Student: The target is the UPF0434 protein DCG06_15030, from bacteria: MALSQELLDILVCPESKQALVYFADEGFLFCPESRLKYRIEDDIPVMLVDEAERLDESAAKALMATAPQGN

The starting binder is a nanobody, numbered sequentially along its chain: QVQLVETGGGLVQTGGSLRLSCKASGRTDSIDAVGWFRQAPGKERDFVAKIEEINGETTYADSVKGRFTISRDNASNMVYLLMNNLKPEDTAVYYCAALALEEYGHHGPYYTIYWGQGTQVTVSS

Predicted starting complex, target first:
Amino acid sequence: MALSQELLDILVCPESKQALVYFADEGFLFCPESRLKYRIEDDIPVMLVDEAERLDESAAKALMATAPQGN
Amino acid sequence: QVQLVETGGGLVQTGGSLRLSCKASGRTDSIDAVGWFRQAPGKERDFVAKIEEINGETTYADSVKGRFTISRDNASNMVYLLMNNLKPEDTAVYYCAALALEEYGHHGPYYTIYWGQGTQVTVSS
Repeated sequence: MALSQELLDILVCPESKQALVYFADEGFLFCPESRLKYRIEDDIPVMLVDEAERLDESAAKALMATAPQGN
Repeated sequence: QVQLVETGGGLVQTGGSLRLSCKASGRTDSIDAVGWFRQAPGKERDFVAKIEEINGETTYADSVKGRFTISRDNASNMVYLLMNNLKPEDTAVYYCAALALEEYGHHGPYYTIYWGQGTQVTVSS
């Protein structure tokens, strides 16, 4: 099952407490503020900072250039 | 763990105003965001607004931007939705929702959404 829209609408990054972007085709959530990328397992976001990939600024900028609209 | 109670709904004429209130109790220290959703008859429950607890930043659905204001009172654990210039299409049951960070076991923390019972807002033409 895909993530519910209600969860996506209210969800925040556990580190920065700011908005996340859902990359639905790739299957992860990304926080532009913290540059943390959170994986999704079995339609459950893994919201562990210690398991998230932190992108550097250039990688984050490149990723955000591909971001879907209206997530 | 977290209980939410909405108040302030009612019947109002087009162009009128209402203020909804959401009182949180229980483990309120685990709440990272509070929001309002609404559900009109026969429709899915839609996002209206949220406020992030740490930084106080607000986000609004495009359909309510400029008319609705979400705010909070940290001393009372109250979150408000001030609704101005109401239109018939705003008629819905409005729900308060709290995004709580749950800590447990081998999977680590997950967010859970706690919901209130809802309060009816009816805007007459």

Where is the site?

Tutor: It spans the target's helical residues E6, L7, D9 and I10, and loop residues L11 to P14, S16 to Q18 and I44 to L48. All structures and binding outcomes here are predictions from modeled complexes, not measurements. We compare each mutant with the template, the best design so far. Initially that is the starting nanobody, which has no reliable pose.

Student: Which binds more strongly, the template or the mutant with A33V, E52N and I54Y?

Tutor: The mutant is predicted to be far stronger and becomes the template. In CDR1, V33 packs against target I10 and V12. In CDR2, N52 hydrogen-bonds to the backbone of target K17, and Y54 rests against that lysine. A larger hydrophobe and a neutral amide plausibly suit these surfaces, but the three replacements share the credit.

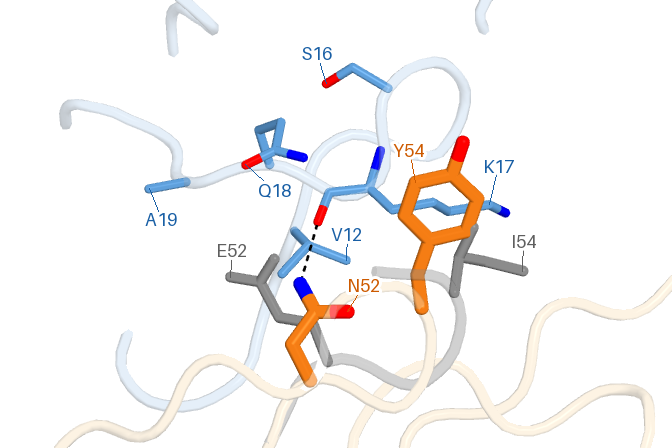
E52N and I54Y near target V12, K17 and Q18, with old side chains gray, new ones orange and target residues blue. Only one of the repeated predictions is pictured each time, with dashes for its possible hydrogen bonds; a bond that most other predictions lack is treated as absent in the text.

Student: Do Y54F, E57H and Y111V make the binder stickier?

Tutor: No, the prediction is much less sticky, with no dependable pose. In the template, Y54 meets target K17, E57 grazes Q18, and Y111 in CDR3 covers target L11, V12 and P14. Valine probably cannot span that patch, though either CDR2 replacement could contribute.

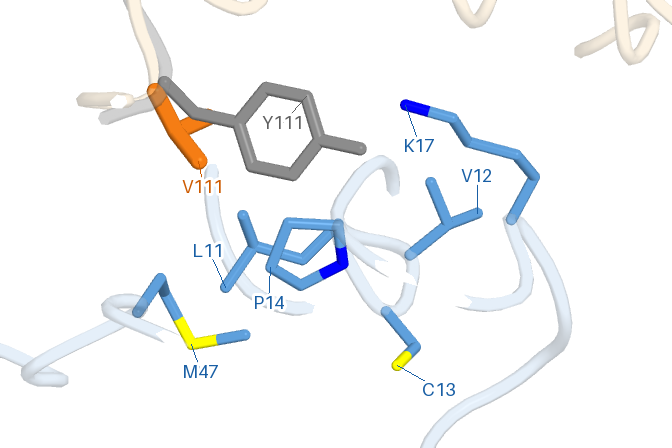
Y111V, overlaid on the earlier pose, near target L11, V12 and P14.

Student: True or false: G108Y with P109A would favor binding.

Tutor: True, as modeled, and both carry forward. CDR3 position 108 only brushes target L48 either way. P109 made scant contact, whereas A109 packs against target M47 and L48 and forms a backbone hydrogen bond with M47. Alanine's backbone NH, which proline lacks, may permit this. Binder Y110 also gains target I44 and Y111 gains M47, while N55 loses its hydrogen bond to target Q18.

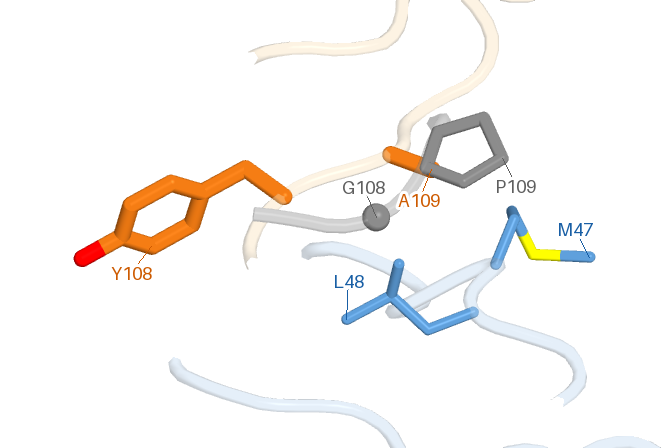
P109A and G108Y beside target M47 and L48, with the old binder overlaid on the new pose.

Student: Is the V33L, H106R mutant likely to gain or lose affinity?

Tutor: It is expected to lose a great deal, and its pose becomes uncertain. V33 sat against target I10 and V12, where leucine may be too long. H106 in CDR3 only skimmed target L48, but I cannot clear the arginine of blame.

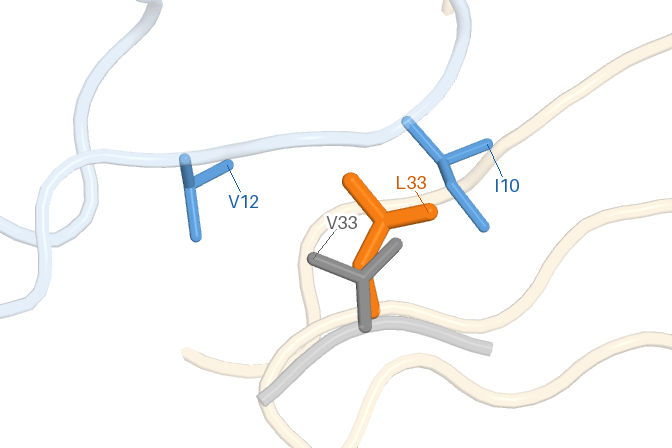
V33L beside target I10 and V12.

Student: How does K50L with I113H rank against the template?

Tutor: The template is predicted to bind far more strongly; the mutant finds no convincing pose. K50 in CDR2 hydrogen-bonded to the backbone of target D9, which leucine's side chain cannot do. I113 in CDR3 lay against target L7 and I10, a greasy surface that may suit polar histidine poorly.

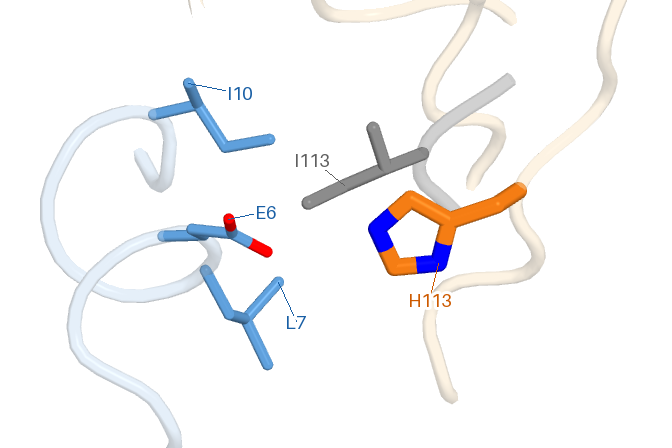
I113H near target E6, L7 and I10.

Student: Would Y108G with Y111W be stickier?

Tutor: No, much less sticky in the model, and without a settled pose. Y108 hardly met target L48, and an earlier template docked with glycine there. Suspicion therefore leans toward tryptophan, perhaps too bulky for Y111's place against target L11, V12, P14 and M47.

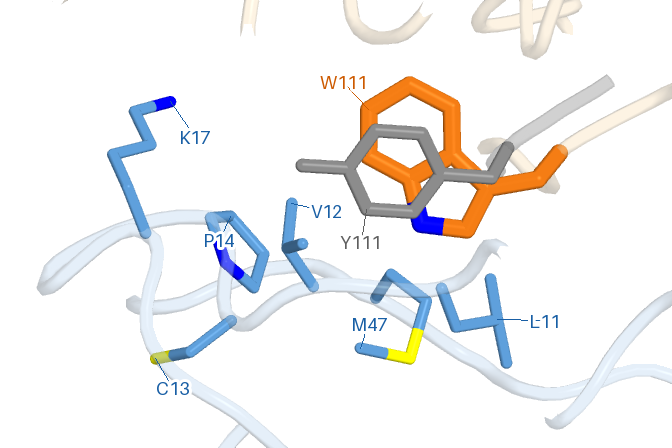
Y111W near target L11, V12, P14 and M47.

Student: True or false: Y108L alone would favor binding.

Tutor: True, according to the prediction, so L108 joins the template. Like tyrosine, leucine only brushes target L48, so the contacts do not explain the gain.

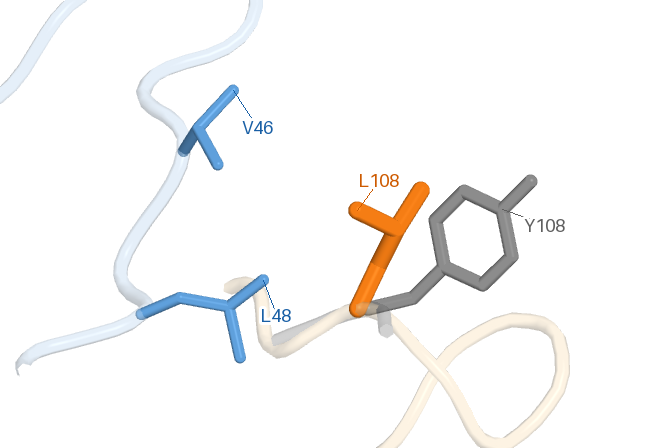
Y108L near target V46 and L48.

Student: Should L99P gain or lose affinity?

Tutor: A large loss is predicted. L99 in CDR3 packs against target I10 and L11, whereas proline keeps only I10. Binder L101 and Y111 both lose target P14, although I113 picks up target E6. Proline's short, rigid ring may both underfill the spot and reshape the loop.

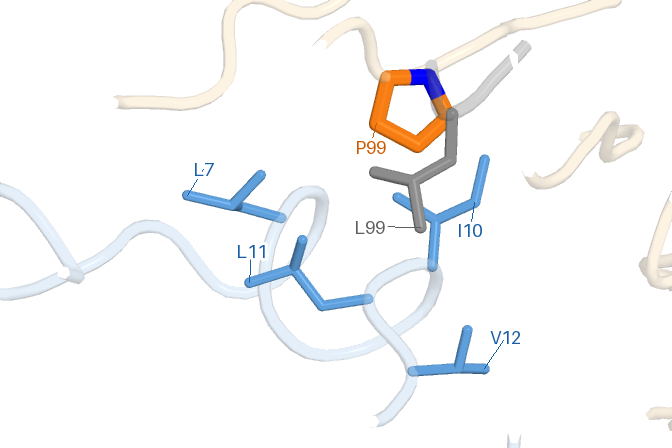
L99P near target I10 and L11.

Student: Which is stronger, I113R or the template?

Tutor: The template, by a wide predicted margin. Arginine makes a salt bridge with target E6 and keeps L7, but gives up isoleucine's packing against target I10. The charge pair apparently cannot repay the lost hydrophobic fit.

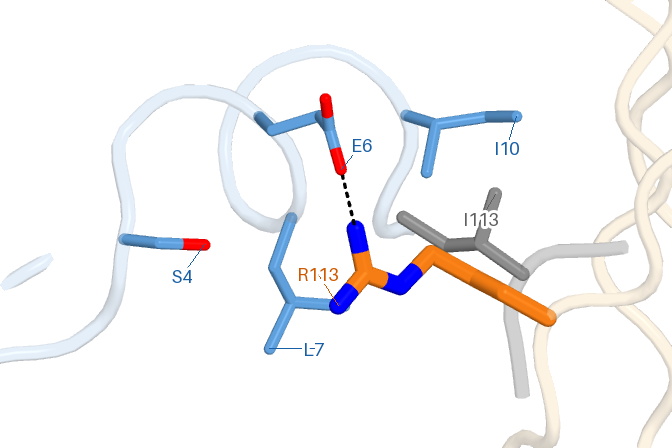
I113R near target E6, L7 and I10.

Student: Do G35L and I113P add stickiness?

Tutor: No, the modeled binder is far less sticky and has no trustworthy pose. G35 in CDR1 just reaches target I10, and leucine may find no room there. Proline could disturb the backbone where I113 met target L7 and I10. Either might be responsible.

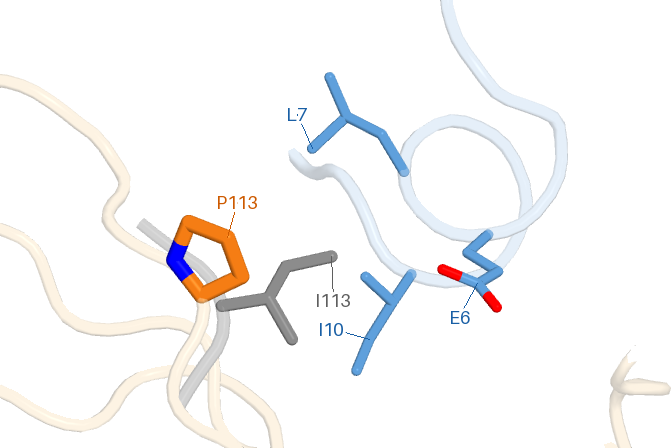
I113P, overlaid on the earlier pose, near target L7 and I10.

Student: True or false: L108P would favor binding.

Tutor: False; it is predicted to disfavor binding strongly. Both residues merely graze target L48, so the contacts offer no explanation. Proline might constrain the backbone next to binder A109, but that is conjecture.

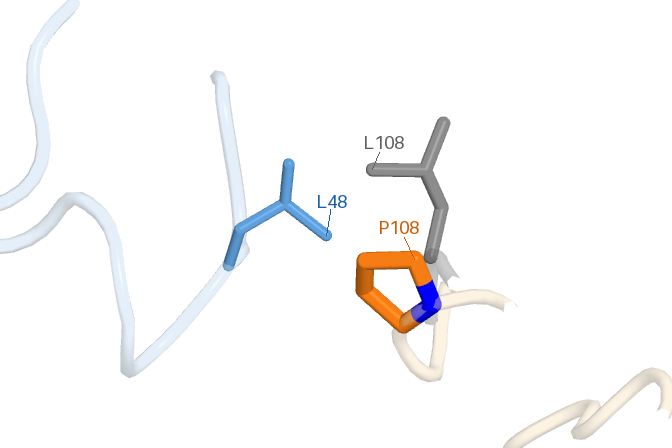
L108P beside target L48, with the old binder overlaid on the new pose.

Student: Is Y111D likely to gain or lose affinity?

Tutor: Likely to lose heavily, in the model. Tyrosine covered target L11, V12, P14 and M47; aspartate holds no lasting contact. Binder L108 gains packing and a backbone hydrogen bond with target V49, and Y110 reaches target V12, but A109 loses its bond to M47. A small charged group seems a poor substitute for a ring on this nonpolar patch.

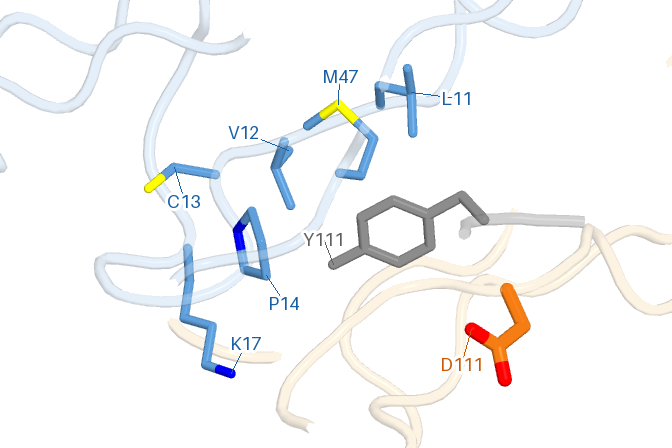
Y111D near target L11, V12, P14 and M47.

Student: Where does L101Q with H107W rank?

Tutor: Far below the template in predicted strength. In CDR3, L101 packed against target P14, while polar glutamine only skims target K17. Position 107 stays marginal to target L48. Binder Y110 gains target P14 and M47, but A109 loses its M47 hydrogen bond and L48 packing. Either replacement could have shifted the loop.

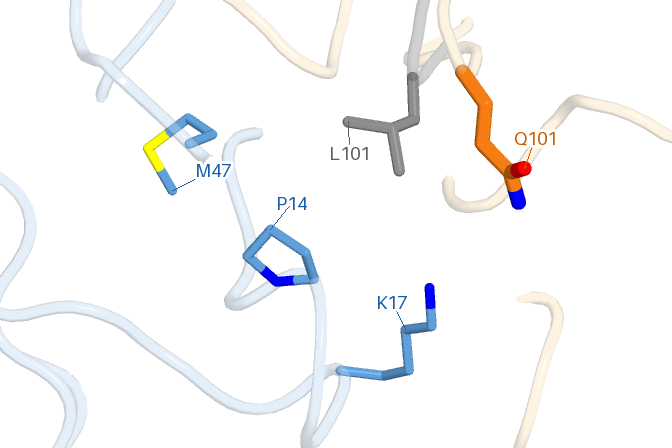
L101Q near target P14, K17 and M47.

Student: Is the binder stickier with K50D and Y110F?

Tutor: No, it is predicted to be less sticky. D50 trades lysine's hydrogen bond to the target D9 backbone for packing against I10, and puts a negative charge near an acidic stretch. Y110 covered target I44, P45 and V46; phenylalanine keeps only I44. Binder F47 also gains target I10 as V33 loses it. The two effects cannot be separated.

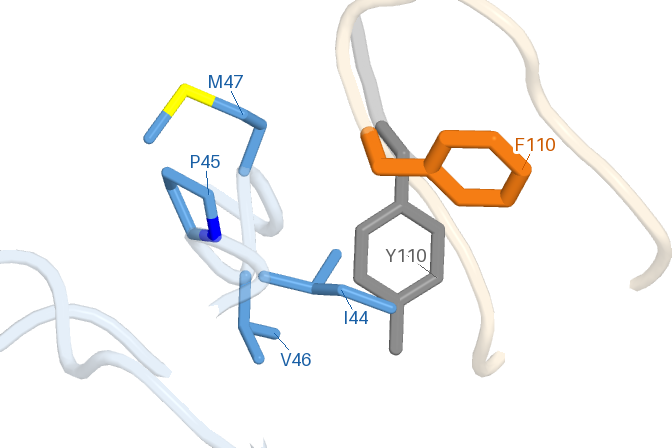
Y110F near target I44, P45 and V46.

Student: True or false: I113V would favor binding.

Tutor: False; the model says it would disfavor binding. One carbon smaller, valine scarcely reaches target L7 and I10, and binder A109 loses its M47 hydrogen bond and L48 packing. The setback is milder than with arginine, suggesting that both hydrophobicity and reach matter.

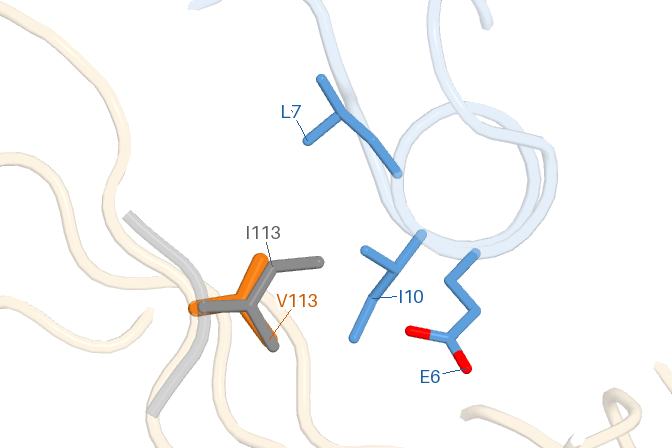
I113V near target L7 and I10.

Student: Would L99T gain or lose affinity?

Tutor: It is expected to lose a lot, with no reliable pose remaining. Threonine is shorter and more polar than the leucine that lay against target I10 and L11. Together with the proline result, this suggests the position needs a full-sized hydrophobe.

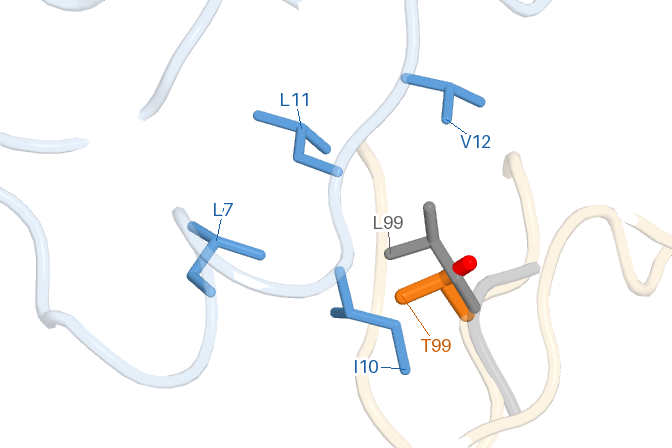
L99T near target I10 and L11.

Student: Which binds more strongly, the template or N52L with A109P?

Tutor: The template is predicted to be much stronger. Leucine loses N52's hydrogen bond to the target K17 backbone and only grazes V12 and K17. Proline keeps target L48 but loses both the packing and the backbone bond with M47. Binder L101 also leaves target P14. Each lost bond plausibly contributes.

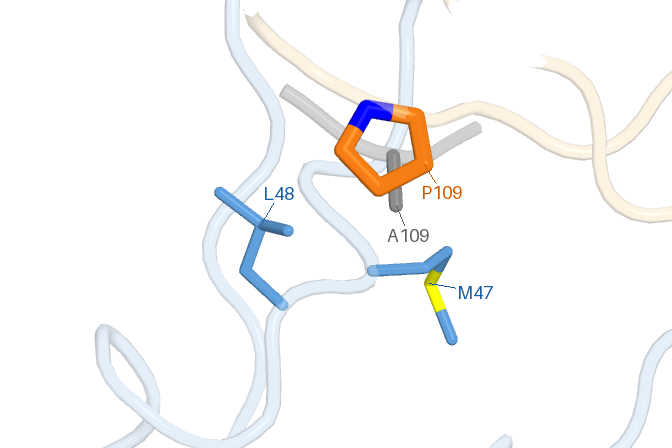
A109P beside target M47 and L48.

Student: Do D32E and N52G make it stickier?

Tutor: No, far less sticky by prediction. In CDR1, E32 keeps D32's salt bridge with target K17 but not its packing. G52 loses the K17 backbone bond and makes no steady contact. Binder L101 and Y111 both leave target P14. New contacts apparently fail to compensate: binder K50 packs against target I10, E57 hydrogen-bonds to target Q18, and Y111 to the target V12 backbone.

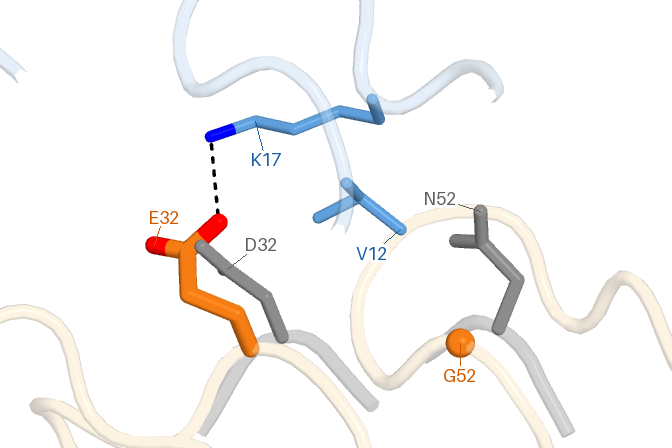
D32E and N52G near target V12 and K17.

Student: True or false: Y110F with I113H would favor binding.

Tutor: False; it is computed to disfavor binding greatly. F110 has no stable contact where tyrosine covered target I44, P45 and V46. H113 only brushes target L7, where isoleucine packed against L7 and I10. Binder A109 again loses its M47 bond and L48 packing. Both ends of this CDR3 segment seem to loosen, though neither replacement is tested alone.

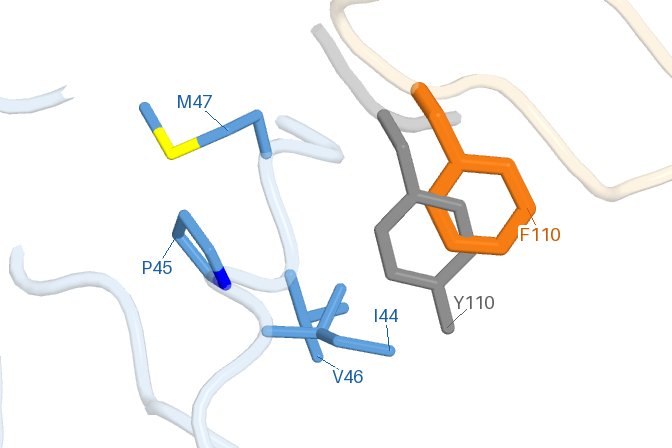
Y110F near target I44, P45, V46 and M47.

Student: Which design is best overall?

Tutor: The one carrying A33V, E52N, I54Y, G108L and P109A. It has a confidently modeled interface and is predicted to bind far better than the start. Its sequence is: QVQLVETGGGLVQTGGSLRLSCKASGRTDSIDVVGWFRQAPGKERDFVAKINEYNGETTYADSVKGRFTISRDNASNMVYLLMNNLKPEDTAVYYCAALALEEYGHHLAYYTIYWGQGTQVTVSS

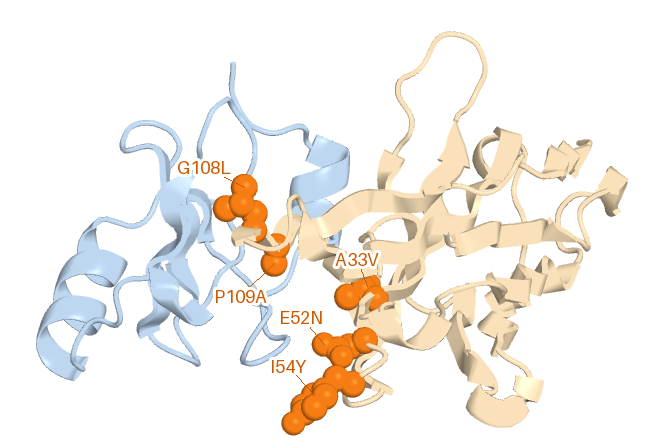
The final complex, with the target pale blue, the binder pale orange and side chains that differ from the start as orange spheres.

Student: So what does this target want from a binder?

Tutor: The predictions favor well-fitted hydrophobic side chains at the center: binder V33, L99 and I113 around target I10, L101 against target P14, and Y111 across target L11, V12, P14 and M47. Alongside, they favor Y110 over target I44 to V46, and A109 with its backbone bonded to target M47. Leucine is preferred at binder 108, for unclear reasons.

Polar contacts surround that center. Binder D32, N52 and Y54 hold target K17 through a salt bridge, a backbone hydrogen bond and packing, while K50 bonds to the target D9 backbone. Framework residues F37, R45, F47 and W115, all untested, lie against target E6 or D9, with R45 forming a salt bridge to E6.

The predictions argue against shortening binder 99 or 113, placing charge at 111 or 113, and putting proline at 99 or 108. Less certainly, since these come from combined replacements, they discourage extra bulk at 33, 35 or 111, proline at 109, and removing the polar groups at 50, 52 or 110.